Side-chain changes in a minibinder against a DUF5615 protein

The target was a DUF5615 domain-containing protein from Acidobacteriota.

Target sequence: MNIRFQADNDLKFGIVKAVRRREPAIAFASAQEAGLEGISDPDLLDRAASENRILVSHDRRTMLEHFRAHLAAGKSSPGVLIVSQGAPIGLVAEAIVYIWSLADPQELRNQAYYLPSLSRHVFAR

Starting minibinder: NNKTFKEEFMELAEEAMKKGLTRREILLILIDLAREMGKTLEEAREVWEEFKPIDDAERAAAAQ

Predicted complex (target, then binder):
């Protein structure tokens, strides 16, 4: 029930703040706050998975490539959310709060979704 | 507006289930409708909790 989140270094911090303001009970860790500026995408994916956190990122190209590699290596993930740079912060934060409150973690496991549309990313073969 | 939020959502959700939309896609319908009608997260959650058992039963039946 209690879905948890991890922001990568590239996610606008305003999104993290907006989510926390709307619902303080949400566990939303931030690589920016932890001083993990140099952490690689694969290491952050491993860290988020070990802490049972959905990873939230703006970086659809590189992060999705690393996520595909993470899964191909036989590793699991609670999921990845890709937020476009132009997405309104309020709509993104709203979507995250709804996911936290209402979404089924099993539907998100090992999947990548775009916010705020909630469309699933389909990896090319 | 002569329909309640719950009535409106349940109609849209029923149509979505008939079209084979996933639970996630129906959640987006709830989010959009709640925003449009000015409903709180708590109001949306109450409707969703009533919807979930219906959706669970439908998907279980379809899996047989």

All structures and binding effects described here were predicted from computer models of the interface, not measured.

Glu14→Arg was expected to reduce affinity sharply. This charge reversal in the binder's first helix left no reliable model of the complex. Glu14 had made no steady contact with the target, so the contacts did not explain the loss.

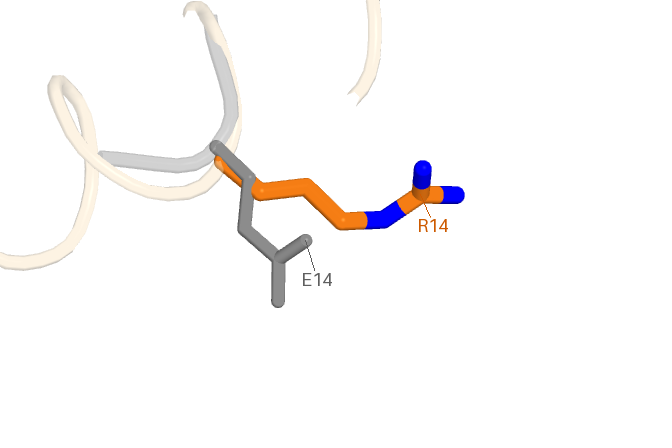
Glu14→Arg, with no target residue near enough to draw; close-ups show old side chains in gray, new ones in orange and target residues in blue. Throughout, dashed lines are the polar contacts of just the one model drawn; the description keeps to bonds found in a majority of the models.

Ile31→Ala was predicted to lower affinity. In the second helix, isoleucine had lain against target Glu94 and Tyr98, whereas alanine reached only Tyr98. Binder Arg24 also lost its hydrogen bond to the backbone of target Leu118, and new contacts elsewhere apparently did not compensate.

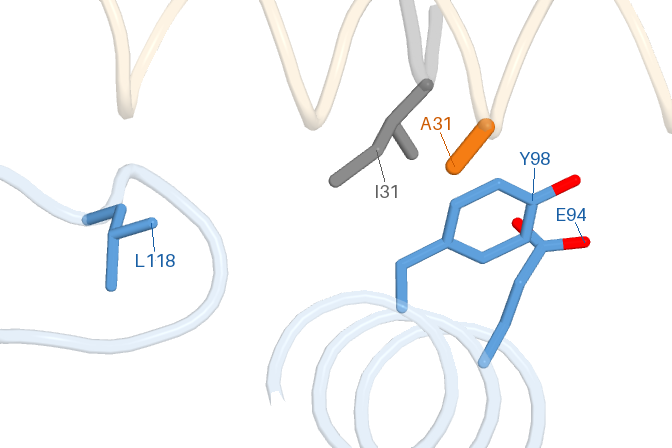
Ile31→Ala, with target Glu94, Tyr98 and Leu118.

For Met17→Lys/Lys19→Arg, a large drop in affinity was expected. Neither first-helix residue had consistently touched the target, yet the mutant could not be docked with confidence. The contacts offered no reason why.

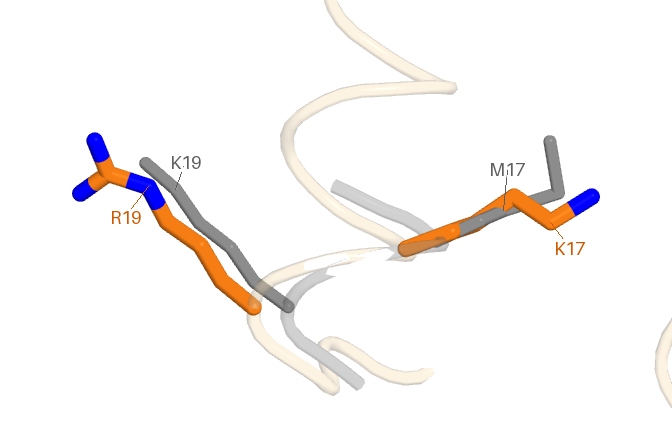
Met17→Lys/Lys19→Arg laid onto the earlier pose, with no target residue near enough to draw.

Arg24→Val/Glu25→Gln was expected to enhance affinity greatly, and became the working design. In the second helix, Arg24 had contacted target Tyr113 and Leu118 but sat near the like charge of target Arg120. Valine nestled against target Glu107, Leu108 and Tyr113, and Gln25 met Tyr113 where glutamate had made no lasting contact. The binder shifted, bringing its Glu15, Ala16 and Lys19 onto target Phe123. Relief of repulsion and better nonpolar packing were plausible causes, though neither change was tested alone.

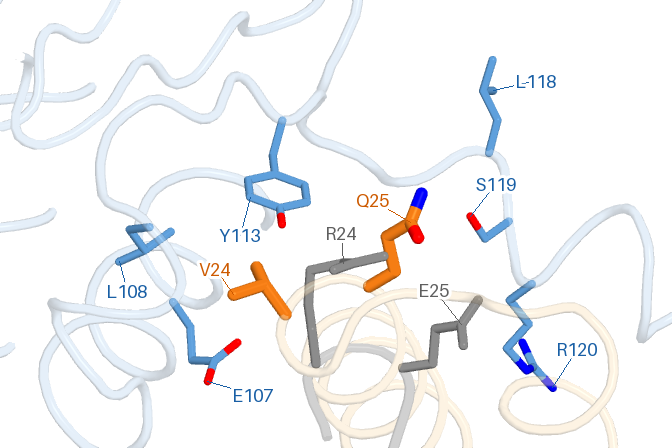
Arg24→Val/Glu25→Gln, with target Glu107, Leu108, Tyr113, Leu118 and Arg120.

Lys19→Arg left the expected affinity essentially unchanged and was not kept. Both side chains rested on target Phe123, presumably because either long, positive residue can lie along an aromatic ring.

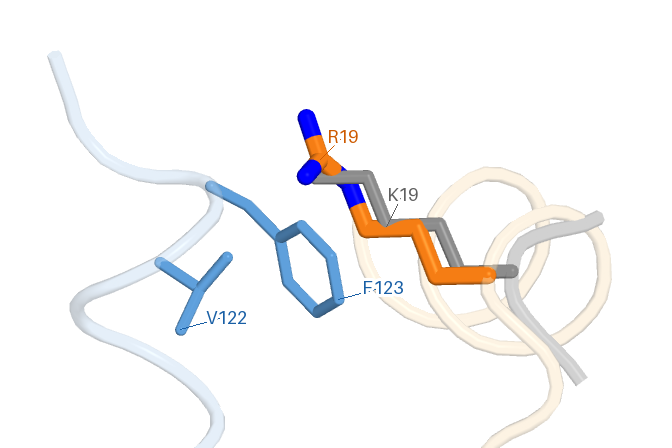
Lys19→Arg, with target Val122 and Phe123.

A steep fall in affinity was predicted for Arg35→Leu/Leu41→Asn. Leucine at 35 still touched target Leu91 and Glu94 but could not form arginine's salt bridge to Glu94. In the third helix, Leu41 had covered target Tyr98, Ser101 and Leu102, while the polar asparagine kept only Tyr98. Binder Trp48 also lost its hydrogen bond to the Leu102 backbone. Either change could have been responsible.

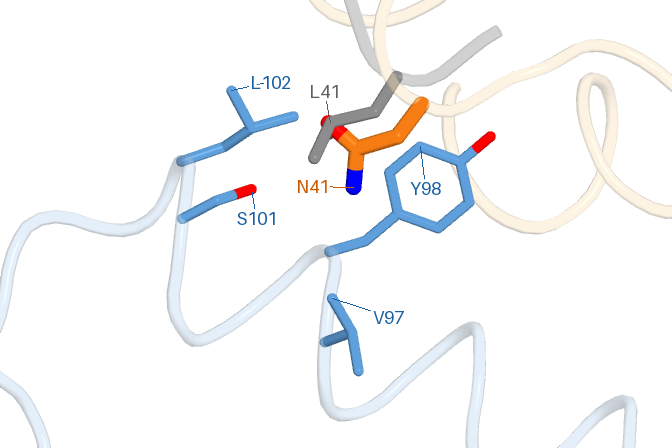
Leu41→Asn, with target Val97, Tyr98, Ser101 and Leu102.

Asp32→His/Leu33→Trp was expected to reduce affinity. Asp32 had formed a salt bridge with target Arg120, which Leu33 had grazed, and neither replacement held a contact. The first helix's contacts with target Phe123 fell away too, suggesting that the effect spread beyond the altered second helix.

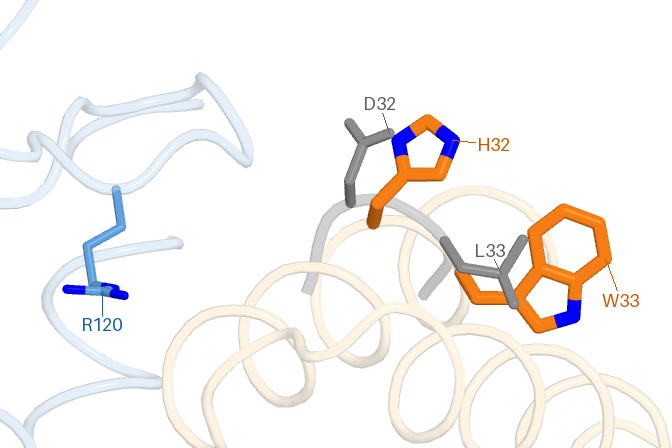
Asp32→His/Leu33→Trp, with target Arg120.

With Val24→Ala/Ala34→Glu, predicted affinity dropped heavily, and no dependable pose emerged. Alanine offered less surface to the patch of target Glu107, Leu108 and Tyr113 that valine had occupied. Glutamate added bulk and charge where Ala34 had just brushed target Tyr98. Both were plausible liabilities.

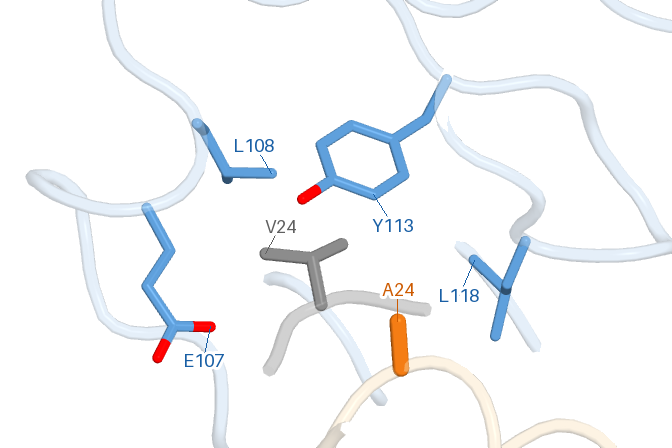
Val24→Ala, with target Glu107, Leu108, Tyr113 and Leu118.

Leu41→Trp was expected to reduce affinity severely. Tryptophan kept target Tyr98 and Ser101 but missed Leu102. Binder Arg35 lost its salt bridge to target Glu94, and binder Arg45 its hydrogen bond to the Ser101 backbone. The large ring probably fitted poorly and disturbed its neighbors.

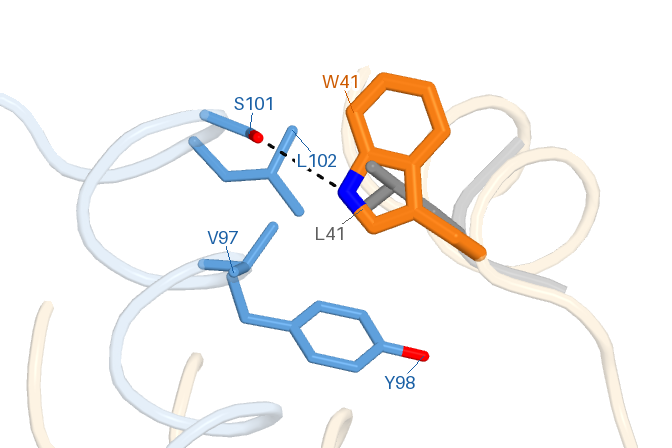
Leu41→Trp, with target Val97, Tyr98, Ser101 and Leu102.

Leu30→Lys also brought a large predicted loss of affinity, with no trustworthy pose. This second-helix leucine had only skimmed target Leu102. A charge may have been costly beside that nonpolar surface, or may have upset the binder's own core.

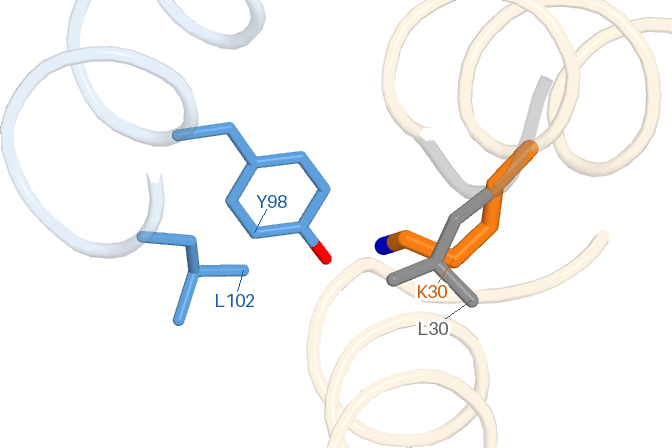
Leu30→Lys, with target Tyr98 and Leu102.

Much weaker binding was expected of Leu27→Asn/Leu33→Phe, which likewise failed to settle into a convincing complex. Leu27 had sat against target Leu102 and Ala103, a hydrophobic spot ill suited to an amide. Leu33 had made only glancing contact with target Arg120, but a share for the phenylalanine could not be excluded.

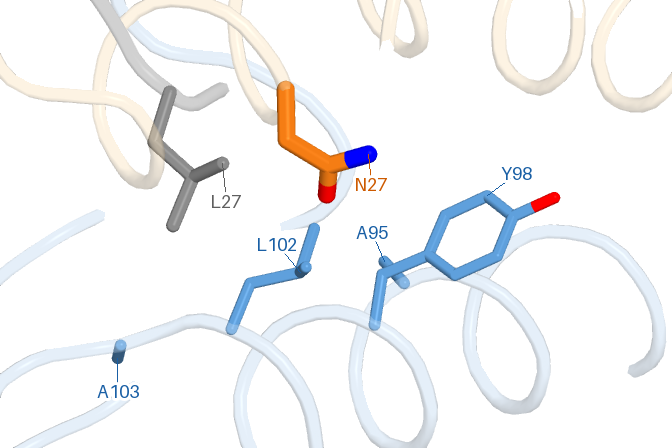
Leu27→Asn, with target Ala95, Tyr98, Leu102 and Ala103.

Ile31→Ala, now made alongside Val24 and Gln25, was expected to enhance affinity and joined the working design. In the shifted pose, isoleucine had touched target Ala95 and Tyr98. Alanine kept Tyr98, while binder Leu28 took over Ala95, binder Leu27 reached Tyr98, and binder Arg23 formed a salt bridge with target Glu107. The bridge from binder Arg35 to target Glu94 was lost, as was Leu28's contact with target Tyr113. The smaller side chain probably let the helix seat better in this pose, whereas the same change had been unfavorable in the starting design.

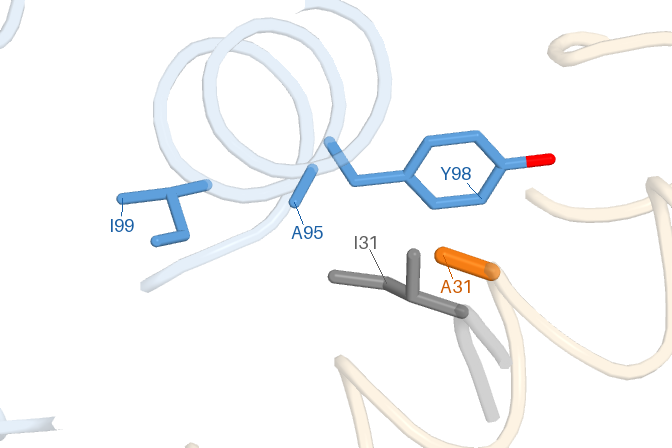
Ile31→Ala, with target Ala95, Tyr98 and Ile99.

Glu14→Arg/Arg23→Gln made little difference to expected affinity and was set aside. Gln23 stayed against target Glu107 without the salt bridge, while binder Arg35 regained its bridge to target Glu94, perhaps an even trade. Position 14 remained off the interface, so the earlier penalty for arginine there evidently depended on context.

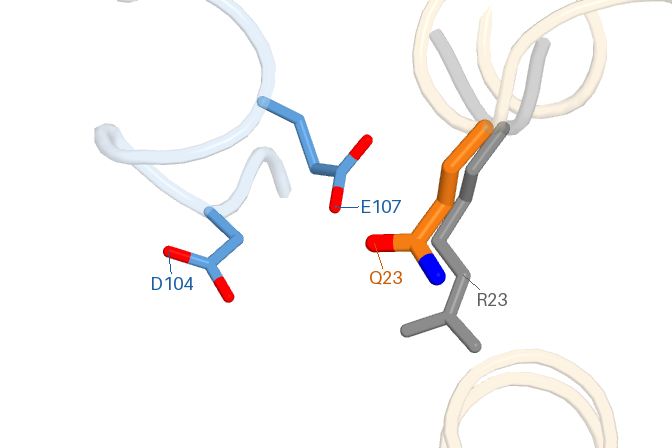
Arg23→Gln, with target Asp104 and Glu107.

Leu12→Thr/Leu30→Arg was predicted to cut affinity substantially. From the first helix, Leu12 had packed against target Arg120 and Phe123, and Leu30 now lay on target Tyr98. Neither replacement maintained contact, and the return of the bridge between binder Arg35 and target Glu94 did not rescue the mutant. The result echoed lysine at 30, although the threonine may have contributed.

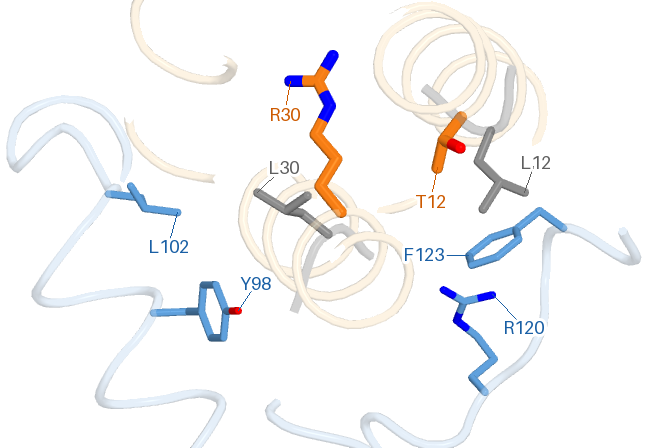
Leu12→Thr/Leu30→Arg, with target Tyr98, Leu102, Arg120 and Phe123.

Affinity was expected to decline with Leu21→Ile/Leu41→Tyr. In the loop before the second helix, isoleucine kept target Phe123 but lost leucine's contact with target Leu118. Tyr41 retained target Tyr98 and Ser101, added Leu102 and hydrogen-bonded to Ser101. However, binder Arg45 lost its bond to the Ser101 backbone, as it had with tryptophan at 41, and binder Gln25 and Leu28 lost some packing. Extra contacts at one position did not ensure a better interface.

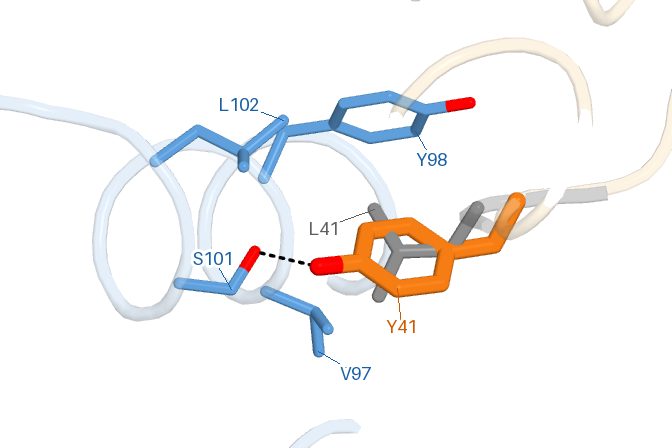
Leu41→Tyr, with target Val97, Tyr98, Ser101 and Leu102.

Asp32→Tyr/Phe51→Tyr had no appreciable effect on predicted affinity and was not adopted. Asp32 by now only brushed target Ser119 and Arg120, and tyrosine reached target Leu91 instead. Position 51, in the third helix, made no steady contact either way. Binder Arg35 recovered its bridge to target Glu94 but approached the like charge of target Arg22, and binder Leu28 left target Ala95, so gains and losses may have cancelled.

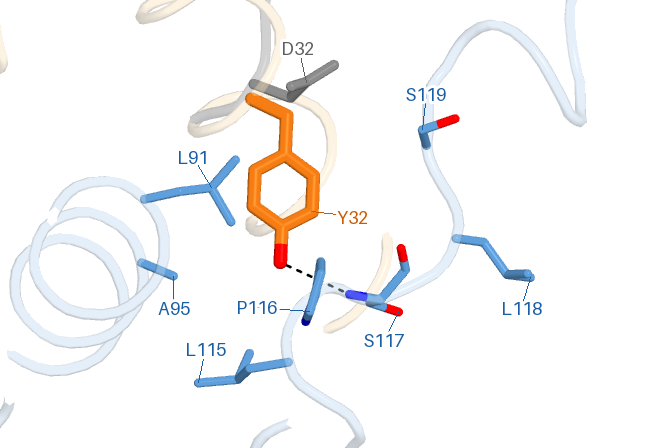
Asp32→Tyr, with target Leu91, Ala95, Ser119 and Arg120.

The best design overall carried Arg24→Val/Glu25→Gln/Ile31→Ala. Its interface was modelled with confidence, and its expected affinity was far above that of the starting design.

Final minibinder: NNKTFKEEFMELAEEAMKKGLTRVQILLILADLAREMGKTLEEAREVWEEFKPIDDAERAAAAQ

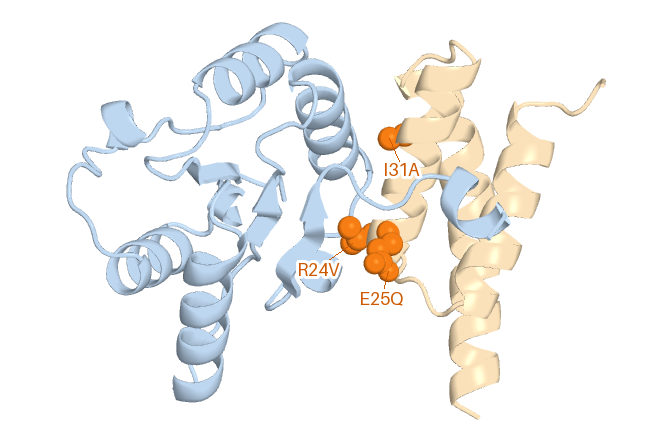
The final complex, with the target in pale blue, the binder in pale orange and the side chains that differ from the start as orange spheres.

The predictions favored a largely nonpolar binder face over the target's Tyr98–Leu102 helix, with leucines at binder positions 27, 28, 30 and 41. Val24 and Gln25 together suited the surface around target Tyr113, and with that pair in place, alanine was preferred at 31. Binder Leu12 and Leu21 helped cover target Phe123, where lysine or arginine served equally at 19. Binder Arg45 and Trp48 supplied hydrogen bonds to the target backbone at Ser101 and Leu102, though neither was varied. Individual salt bridges seemed more negotiable than packing.

The models argued most directly against lysine at 30 and tryptophan at 41. On the weaker evidence of paired changes, they also disfavored polar residues at 12, 27 and 41, tyrosine at 41, arginine at 30, aromatic rings at 33, glutamate at 34, and either arginine or alanine at 24.